Shaping a nanobody against a HicB-like antitoxin

The target, a HicB-like antitoxin domain-containing protein: MKFRVIIEMDEDGIFVAECPSLPGCISQGKTRAEALENIKDAAKGYLESLKKHNEPIPPSIYEETVEISA

The starting nanobody: QVQLQESGGGLVQAGGSLRLSCAASERTFSDYAVGWFRQGPGKEREFAAAIIRRPRYTYYADSVKGRFTISRDNDKNTVYLQMNSLKPDDTAVYYCAAVPANKPRGLFFEGNYKYWGQGTQVTVSS

Co-folded model of the target and the binder:
Amino acid sequence: MKFRVIIEMDEDGIFVAECPSLPGCISQGKTRAEALENIKDAAKGYLESLKKHNEPIPPSIYEETVEISA
Amino acid sequence: QVQLQESGGGLVQAGGSLRLSCAASERTFSDYAVGWFRQGPGKEREFAAAIIRRPRYTYYADSVKGRFTISRDNDKNTVYLQMNSLKPDDTAVYYCAAVPANKPRGLFFEGNYKYWGQGTQVTVSS
Repeated sequence: MKFRVIIEMDEDGIFVAECPSLPGCISQGKTRAEALENIKDAAKGYLESLKKHNEPIPPSIYEETVEISA
Repeated sequence: QVQLQESGGGLVQAGGSLRLSCAASERTFSDYAVGWFRQGPGKEREFAAAIIRRPRYTYYADSVKGRFTISRDNDKNTVYLQMNSLKPDDTAVYYCAAVPANKPRGLFFEGNYKYWGQGTQVTVSS
């Protein structure tokens, strides 16, 4: 099962990772690699929580890139 | 090992405001995601709001969006819940909860939080 992850570094140099298709599924790490590992664990726990509460997994998010002349 | 203490609860008339505080015993509280949950009379405890780093990473239940604002002051090891336009349905015991921010496993689910405060009563009269 695959999920899109957004990772960005905040102003303190901490990497914050979140799954856009799983509201509230977010984690952080001191490095990009650490944040990526932590969001995997967070997503796993999120899916376990959905199952416990008999909630459906939200639909996937589609990602596209667009070119603009600016 | 993190001890959490809520304060700021009380009695308020509908339309009024209160600010709840969640103070932590640990200097590293900034490394925790913090959530507020509430339990009304005869109801199950429900998610209200959560914060992981700062205002950009804040989350709200639909029932409180636009009325409640969560924030944090890392220098004071404190998270705040500003509650405006209060309604009788907001009457509840409000709990703050924390989990290491690198292991939150979903901010909406109370079972994923490791440390909990004792709760503070908010009563909104009509």

The site spans target strands carrying Glu8, Val16, Glu18 and Ile26 to Gln28, an acidic stretch at Asp10 to Asp12, a loop at Pro23 and Gly24, and a helix presenting Ala42, Gly45 and Tyr46. Numbering is sequential along each chain, without antibody conventions. Substitutions are always in the binder, and each trial is compared with the working design, the best so far. All structures and binding effects are computed estimates, not measurements.

Q: Binder Tyr59 packs on target Gly24 and Ile26, as does Leu107, whose backbone also hydrogen-bonds to Gly24. Does Tyr59Lys + Leu107Phe help, hurt or do neither?

A: It hurts predicted binding, and no reliable pose emerges. Either added charge or added bulk may disturb this nonpolar patch.

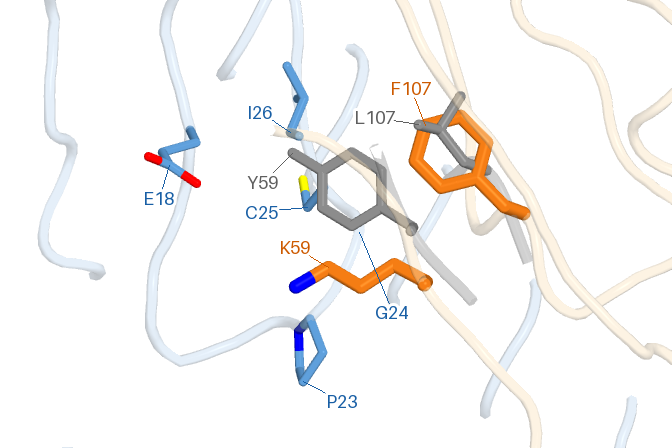
Tyr59Lys + Leu107Phe near target Gly24 and Ile26, with old side chains gray, new ones orange and target residues blue. The close-ups each come from a single predicted structure, whose polar contacts are dashed; the text follows the consensus of the predictions, so the two can differ.

Q: Binder Asp31 grazes target Gln28, and Lys103 grazes Ser27 and Asp41. Is Asp31Lys + Lys103Ser affinity-enhancing, affinity-reducing or affinity-neutral?

A: Affinity-reducing, by prediction, with the binder's placement uncertain. Such faint original contacts do not explain the loss.

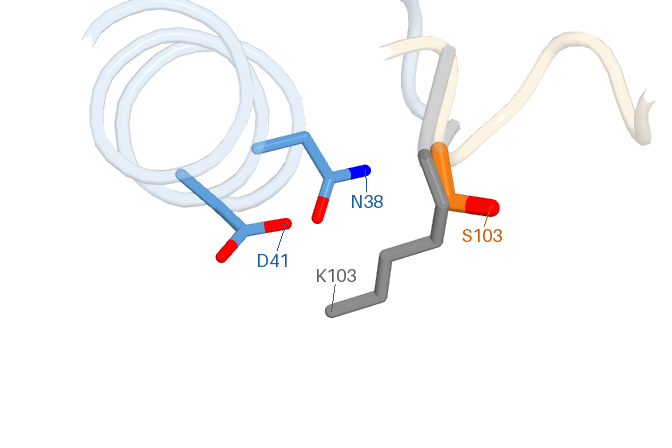
Lys103Ser near target Asn38 and Asp41.

Q: Binder Tyr57 hydrogen-bonds to target Glu8 and packs on Val16 and Ile26. Arg105 forms salt bridges with Asp41 and Glu48 and lies against Ala42 and Gly45. Would Tyr57Lys + Arg105Asp strengthen the grip?

A: No, the modelled grip weakens, with no trustworthy pose. Aspartate may repel the acidic helix residues, and lysine may poorly replace the ring's packing.

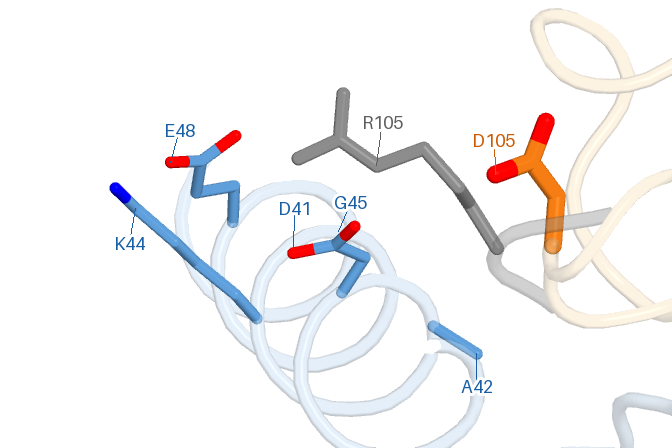
Arg105Asp near target Asp41 and Glu48.

Q: Binder Tyr57 bonds to target Glu8, and Leu107 covers Gly24 and Ile26. How does Tyr57Phe + Leu107Val rate?

A: Neutral in the prediction, so the start stays. Phe57 keeps its packing without the hydrogen bond, while Val107 keeps the backbone bond but leaves Ile26. Both losses seem tolerable.

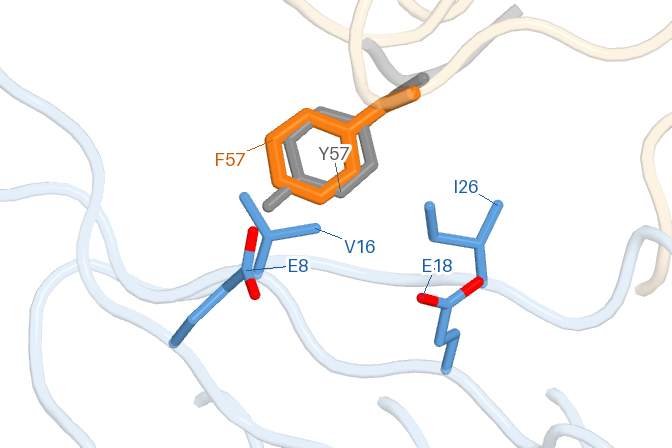
Tyr57Phe near target Glu8, Val16 and Ile26.

Q: Binder Phe108 rests on target Pro23 and Gly24, and Phe109 on Tyr46, Ser49 and Leu50. What does Phe108Gly + Phe109Gln do to affinity?

A: Predicted affinity falls, and the complex cannot be placed with confidence. Removing both rings probably sacrifices too much hydrophobic burial.

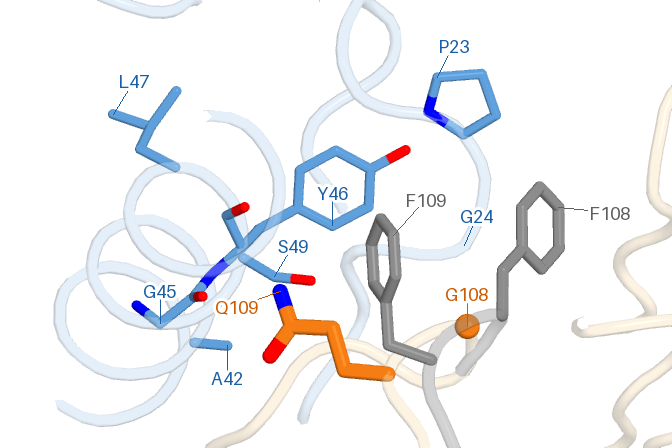
Phe108Gly + Phe109Gln near target Pro23, Gly24 and Tyr46.

Q: Binder Ile52 packs on target Ile26 and Ser27. Would Ile52Tyr tighten the hold?

A: Yes, predicted binding strengthens, and this becomes the working design. Tyr52 extends the packing to Val16 and Gln28, and hydrogen-bonds to Gln28 and the backbone of Ser27 and Gln28. A hydroxyl-tipped ring likely suits a strand offering both nonpolar surface and polar partners.

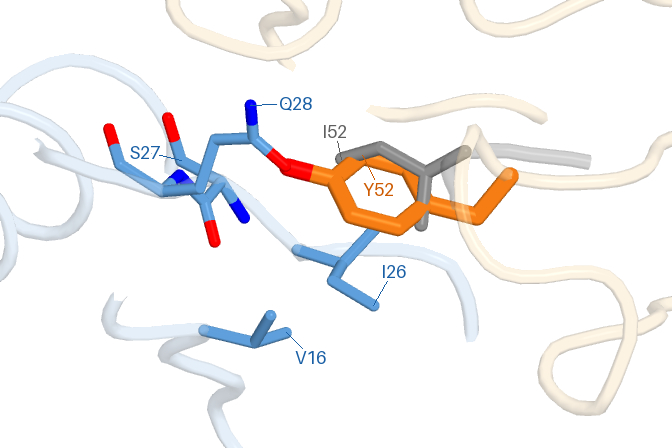
Ile52Tyr near target Val16, Ile26, Ser27 and Gln28.

Q: Binder Arg54 now forms salt bridges with target Asp10, Glu11 and Asp12, and Leu107 holds Gly24 and Ile26. Does Arg54His + Leu107Tyr help or hurt?

A: It hurts in the model. His54 hydrogen-bonds to Glu11 without the bridges, Tyr107 loses the backbone bond to Gly24, and Tyr52 loses its bonds to the target backbone. Either substitution could be responsible.

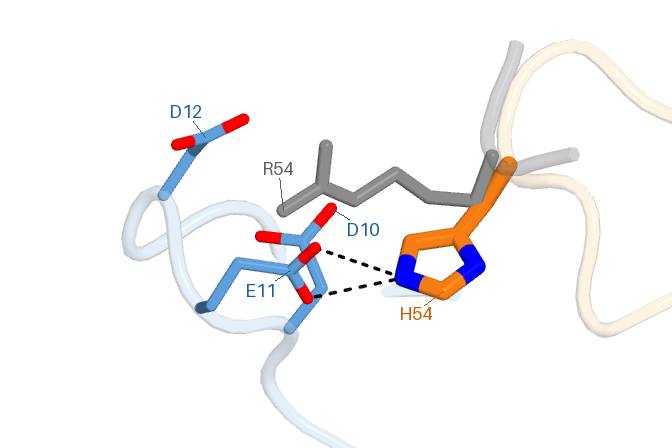
Arg54His near target Asp10, Glu11 and Asp12.

Q: Binder Tyr59 touches target Gly24. Does Tyr59Phe enhance affinity, reduce it or leave it alone?

A: It reduces computed affinity. Phe59 adds packing on Ile26, while binder Arg53 loses its bridge to target Asp12. The missing hydroxyl had no target partner, so the local contacts leave this unexplained.

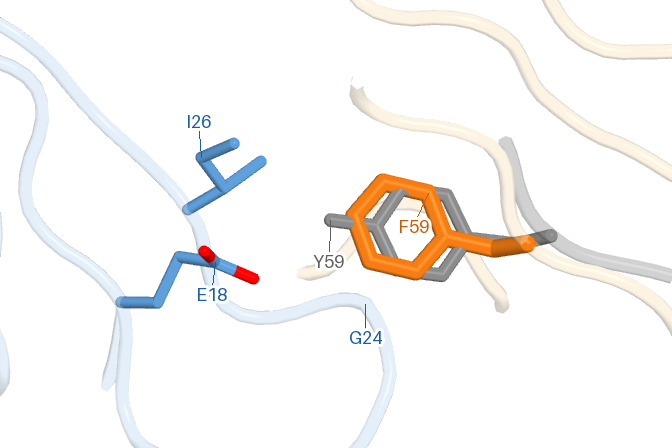
Tyr59Phe near target Glu18, Gly24 and Ile26.

Q: Binder Gly106 only brushes target Gly24, Ala42 and Tyr46. Would Gly106Leu strengthen the grip?

A: No, the predicted grip is far weaker. Leu106 packs on Cys25, Ala42, Gly45 and Tyr46, but binder Tyr52 loses its bonds to the target backbone. The side chain may wedge the partners out of alignment, or the loop may need glycine's flexibility.

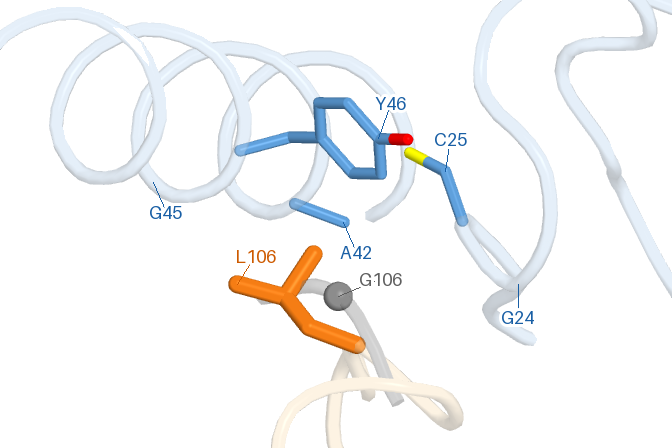
Gly106Leu near target Cys25, Ala42, Gly45 and Tyr46.

Q: Binder Tyr52 packs and hydrogen-bonds along target Ile26 to Gln28, and Arg54 pairs with Asp10 to Asp12. How does Tyr52Leu + Arg54Asn rate?

A: It hurts predicted binding. Leu52 keeps most packing but no hydrogen bonds, and Asn54 only bonds to Glu11. This fits tyrosine's value at 52, although the pair does not isolate it.

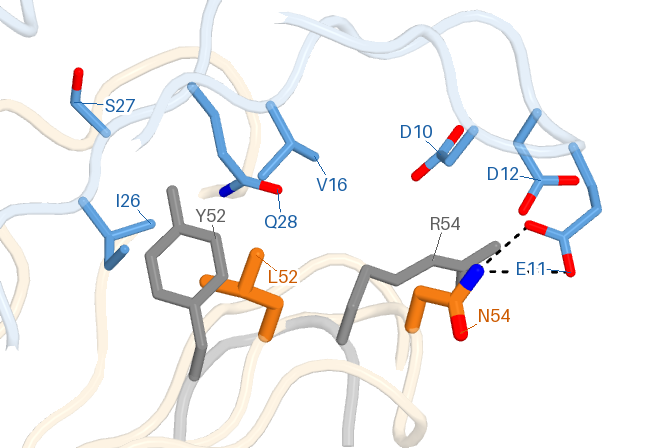
Tyr52Leu + Arg54Asn near target Glu11, Ile26 and Gln28.

Q: Binder Phe109 lies on target Tyr46, Ser49 and Leu50. Which way does Phe109Leu move affinity?

A: Down, according to the model. Leu109 keeps Tyr46 and Ser49 but misses Leu50. A broad ring probably covers this helix face better.

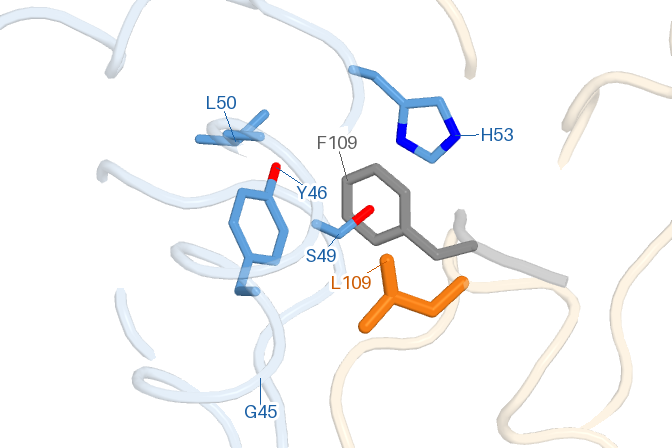
Phe109Leu near target Tyr46, Ser49 and Leu50.

Q: Binder Arg105 bridges to target Asp41 and packs on Ala42 and Gly45, while Phe108 touches Pro23. Would Arg105Tyr + Phe108Asn firm up the hold?

A: Yes, the predicted hold is stronger, and both substitutions join the working design. Tyr105 keeps Ala42 and Gly45 without the bridge, and Asn108 packs on and hydrogen-bonds to Tyr46. Binder Tyr59 also gains a bond to target Glu18. The new polar contacts may outweigh the lost ones, but the credit cannot be divided.

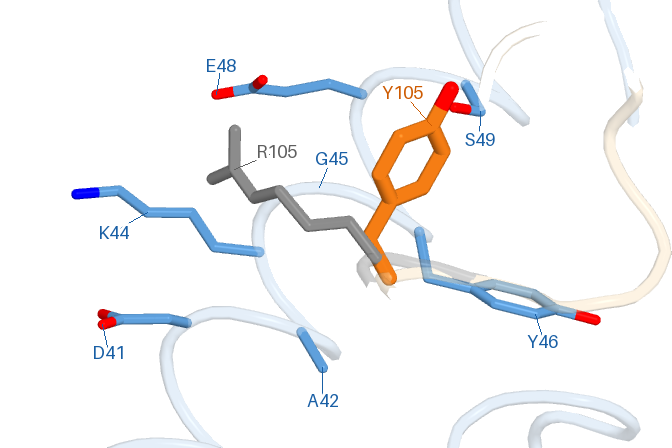
Arg105Tyr near target Asp41, Ala42 and Gly45.

Q: Binder Ala101 skims target Gln28, and Tyr105 rests on Ala42 and Gly45. Does Ala101Trp + Tyr105Phe help or hurt?

A: It hurts predicted binding badly. Trp101 packs on Gln28, while Phe105 largely withdraws from the helix. Tryptophan's bulk may displace the loop, though the lost hydroxyl could matter too.

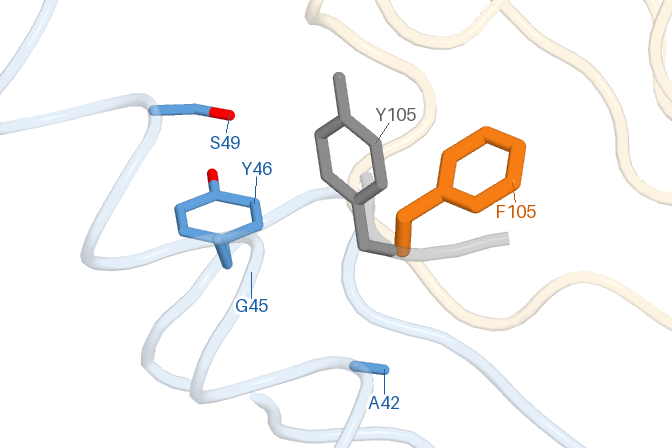
Tyr105Phe near target Ala42 and Gly45.

Q: Binder Tyr105 still covers target Ala42 and Gly45. Is Tyr105Lys enhancing, reducing or neutral for affinity?

A: Affinity-neutral in the model, so tyrosine stays. Lys105 makes only glancing contact with Ala42, Gly45 and Tyr46, which suggests a ring is not essential here.

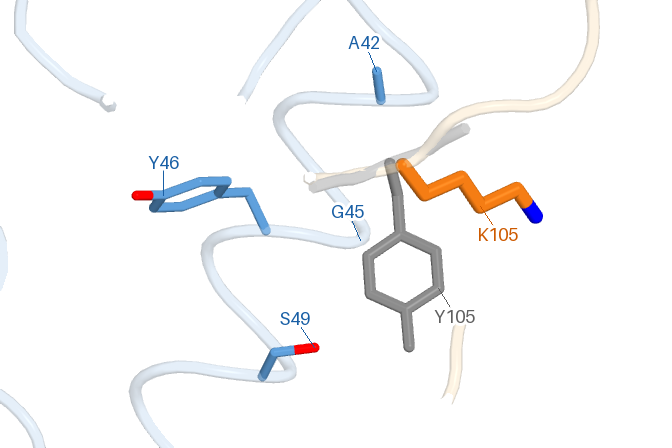
Tyr105Lys near target Ala42, Gly45 and Tyr46.

Q: Binder Arg54 bridges to target Asp10, Glu11 and Asp12, and Pro104 scarcely reaches Ile26 and Ala42. Would Arg54Ser + Pro104Asn strengthen the grip?

A: Yes, modelled binding strengthens, and both are carried forward. Ser54 merely packs on Asp10, but binder Arg53 regains its bridge to Asp12, and Asn104 hydrogen-bonds to the backbone of target Ile26. Asparagine offers hydrogen-bond donors that proline lacks, a plausible but unisolated source of the gain.

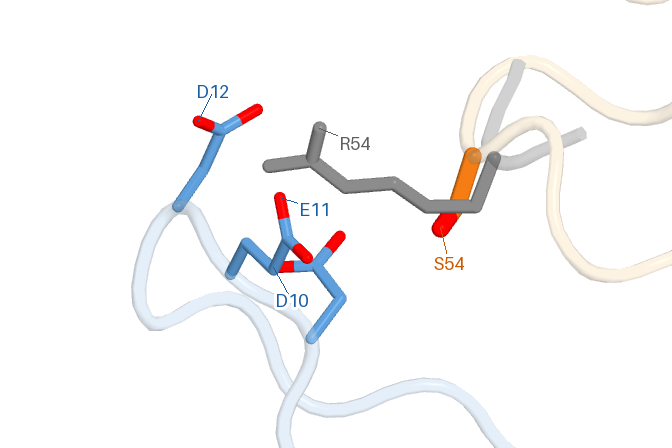
Arg54Ser near target Asp10, Glu11 and Asp12.

Q: Binder Tyr57 bonds to target Glu8 and covers Val16, Glu18 and Ile26, while Tyr105 covers Ala42 and Gly45. How does Tyr57Ile + Tyr105Thr rate?

A: It greatly hurts predicted binding. Ile57 keeps its packing partners but loses the Glu8 bond, and Thr105 touches only Gly45. That bond seemed dispensable with Phe57, so the shorter, branched shapes may be the problem at either position.

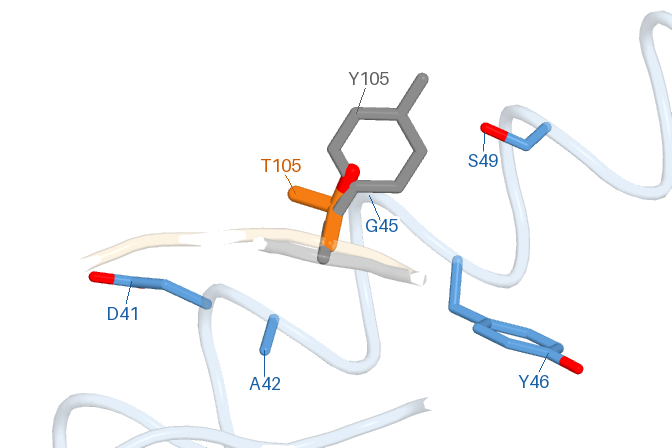
Tyr105Thr near target Ala42 and Gly45.

The best design carries Ile52Tyr + Arg54Ser + Pro104Asn + Arg105Tyr + Phe108Asn. It is predicted to bind far better than the start, with moderate confidence in its interface.

Its sequence: QVQLQESGGGLVQAGGSLRLSCAASERTFSDYAVGWFRQGPGKEREFAAAIYRSPRYTYYADSVKGRFTISRDNDKNTVYLQMNSLKPDDTAVYYCAAVPANKNYGLNFEGNYKYWGQGTQVTVSS

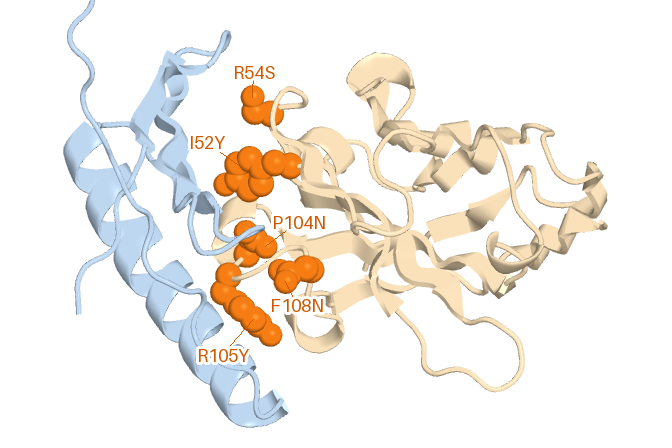
The final complex, with the target pale blue, the binder pale orange and side chains that differ from the start as orange spheres.

On the target's strands, the predictions favor tyrosine at binder position 52 against Ile26 to Gln28, an aromatic ring at 57 over Val16, and tyrosine at 59 near Glu18 and Gly24. Binder Arg53, never varied, pairs with target Asp10 and Asp12, while 54 can be small and neutral, at least alongside Asn104.

In the binder's CDR3 loop, they favor Gly106, a moderate aliphatic residue at 107 that preserves the backbone bond to target Gly24, and Phe109 on the helix. Asparagines at 104 and 108 supply hydrogen bonds to target Ile26 and Tyr46, though each came with another substitution. Position 105 accepts tyrosine or lysine.

The predictions argue against bulk at 106 and against shrinking 109. Less certainly, since they were tried only in pairs, they disfavor rings at 101 or 107, non-aromatic residues at 57, and an acid at 105 facing target Asp41 and Glu48.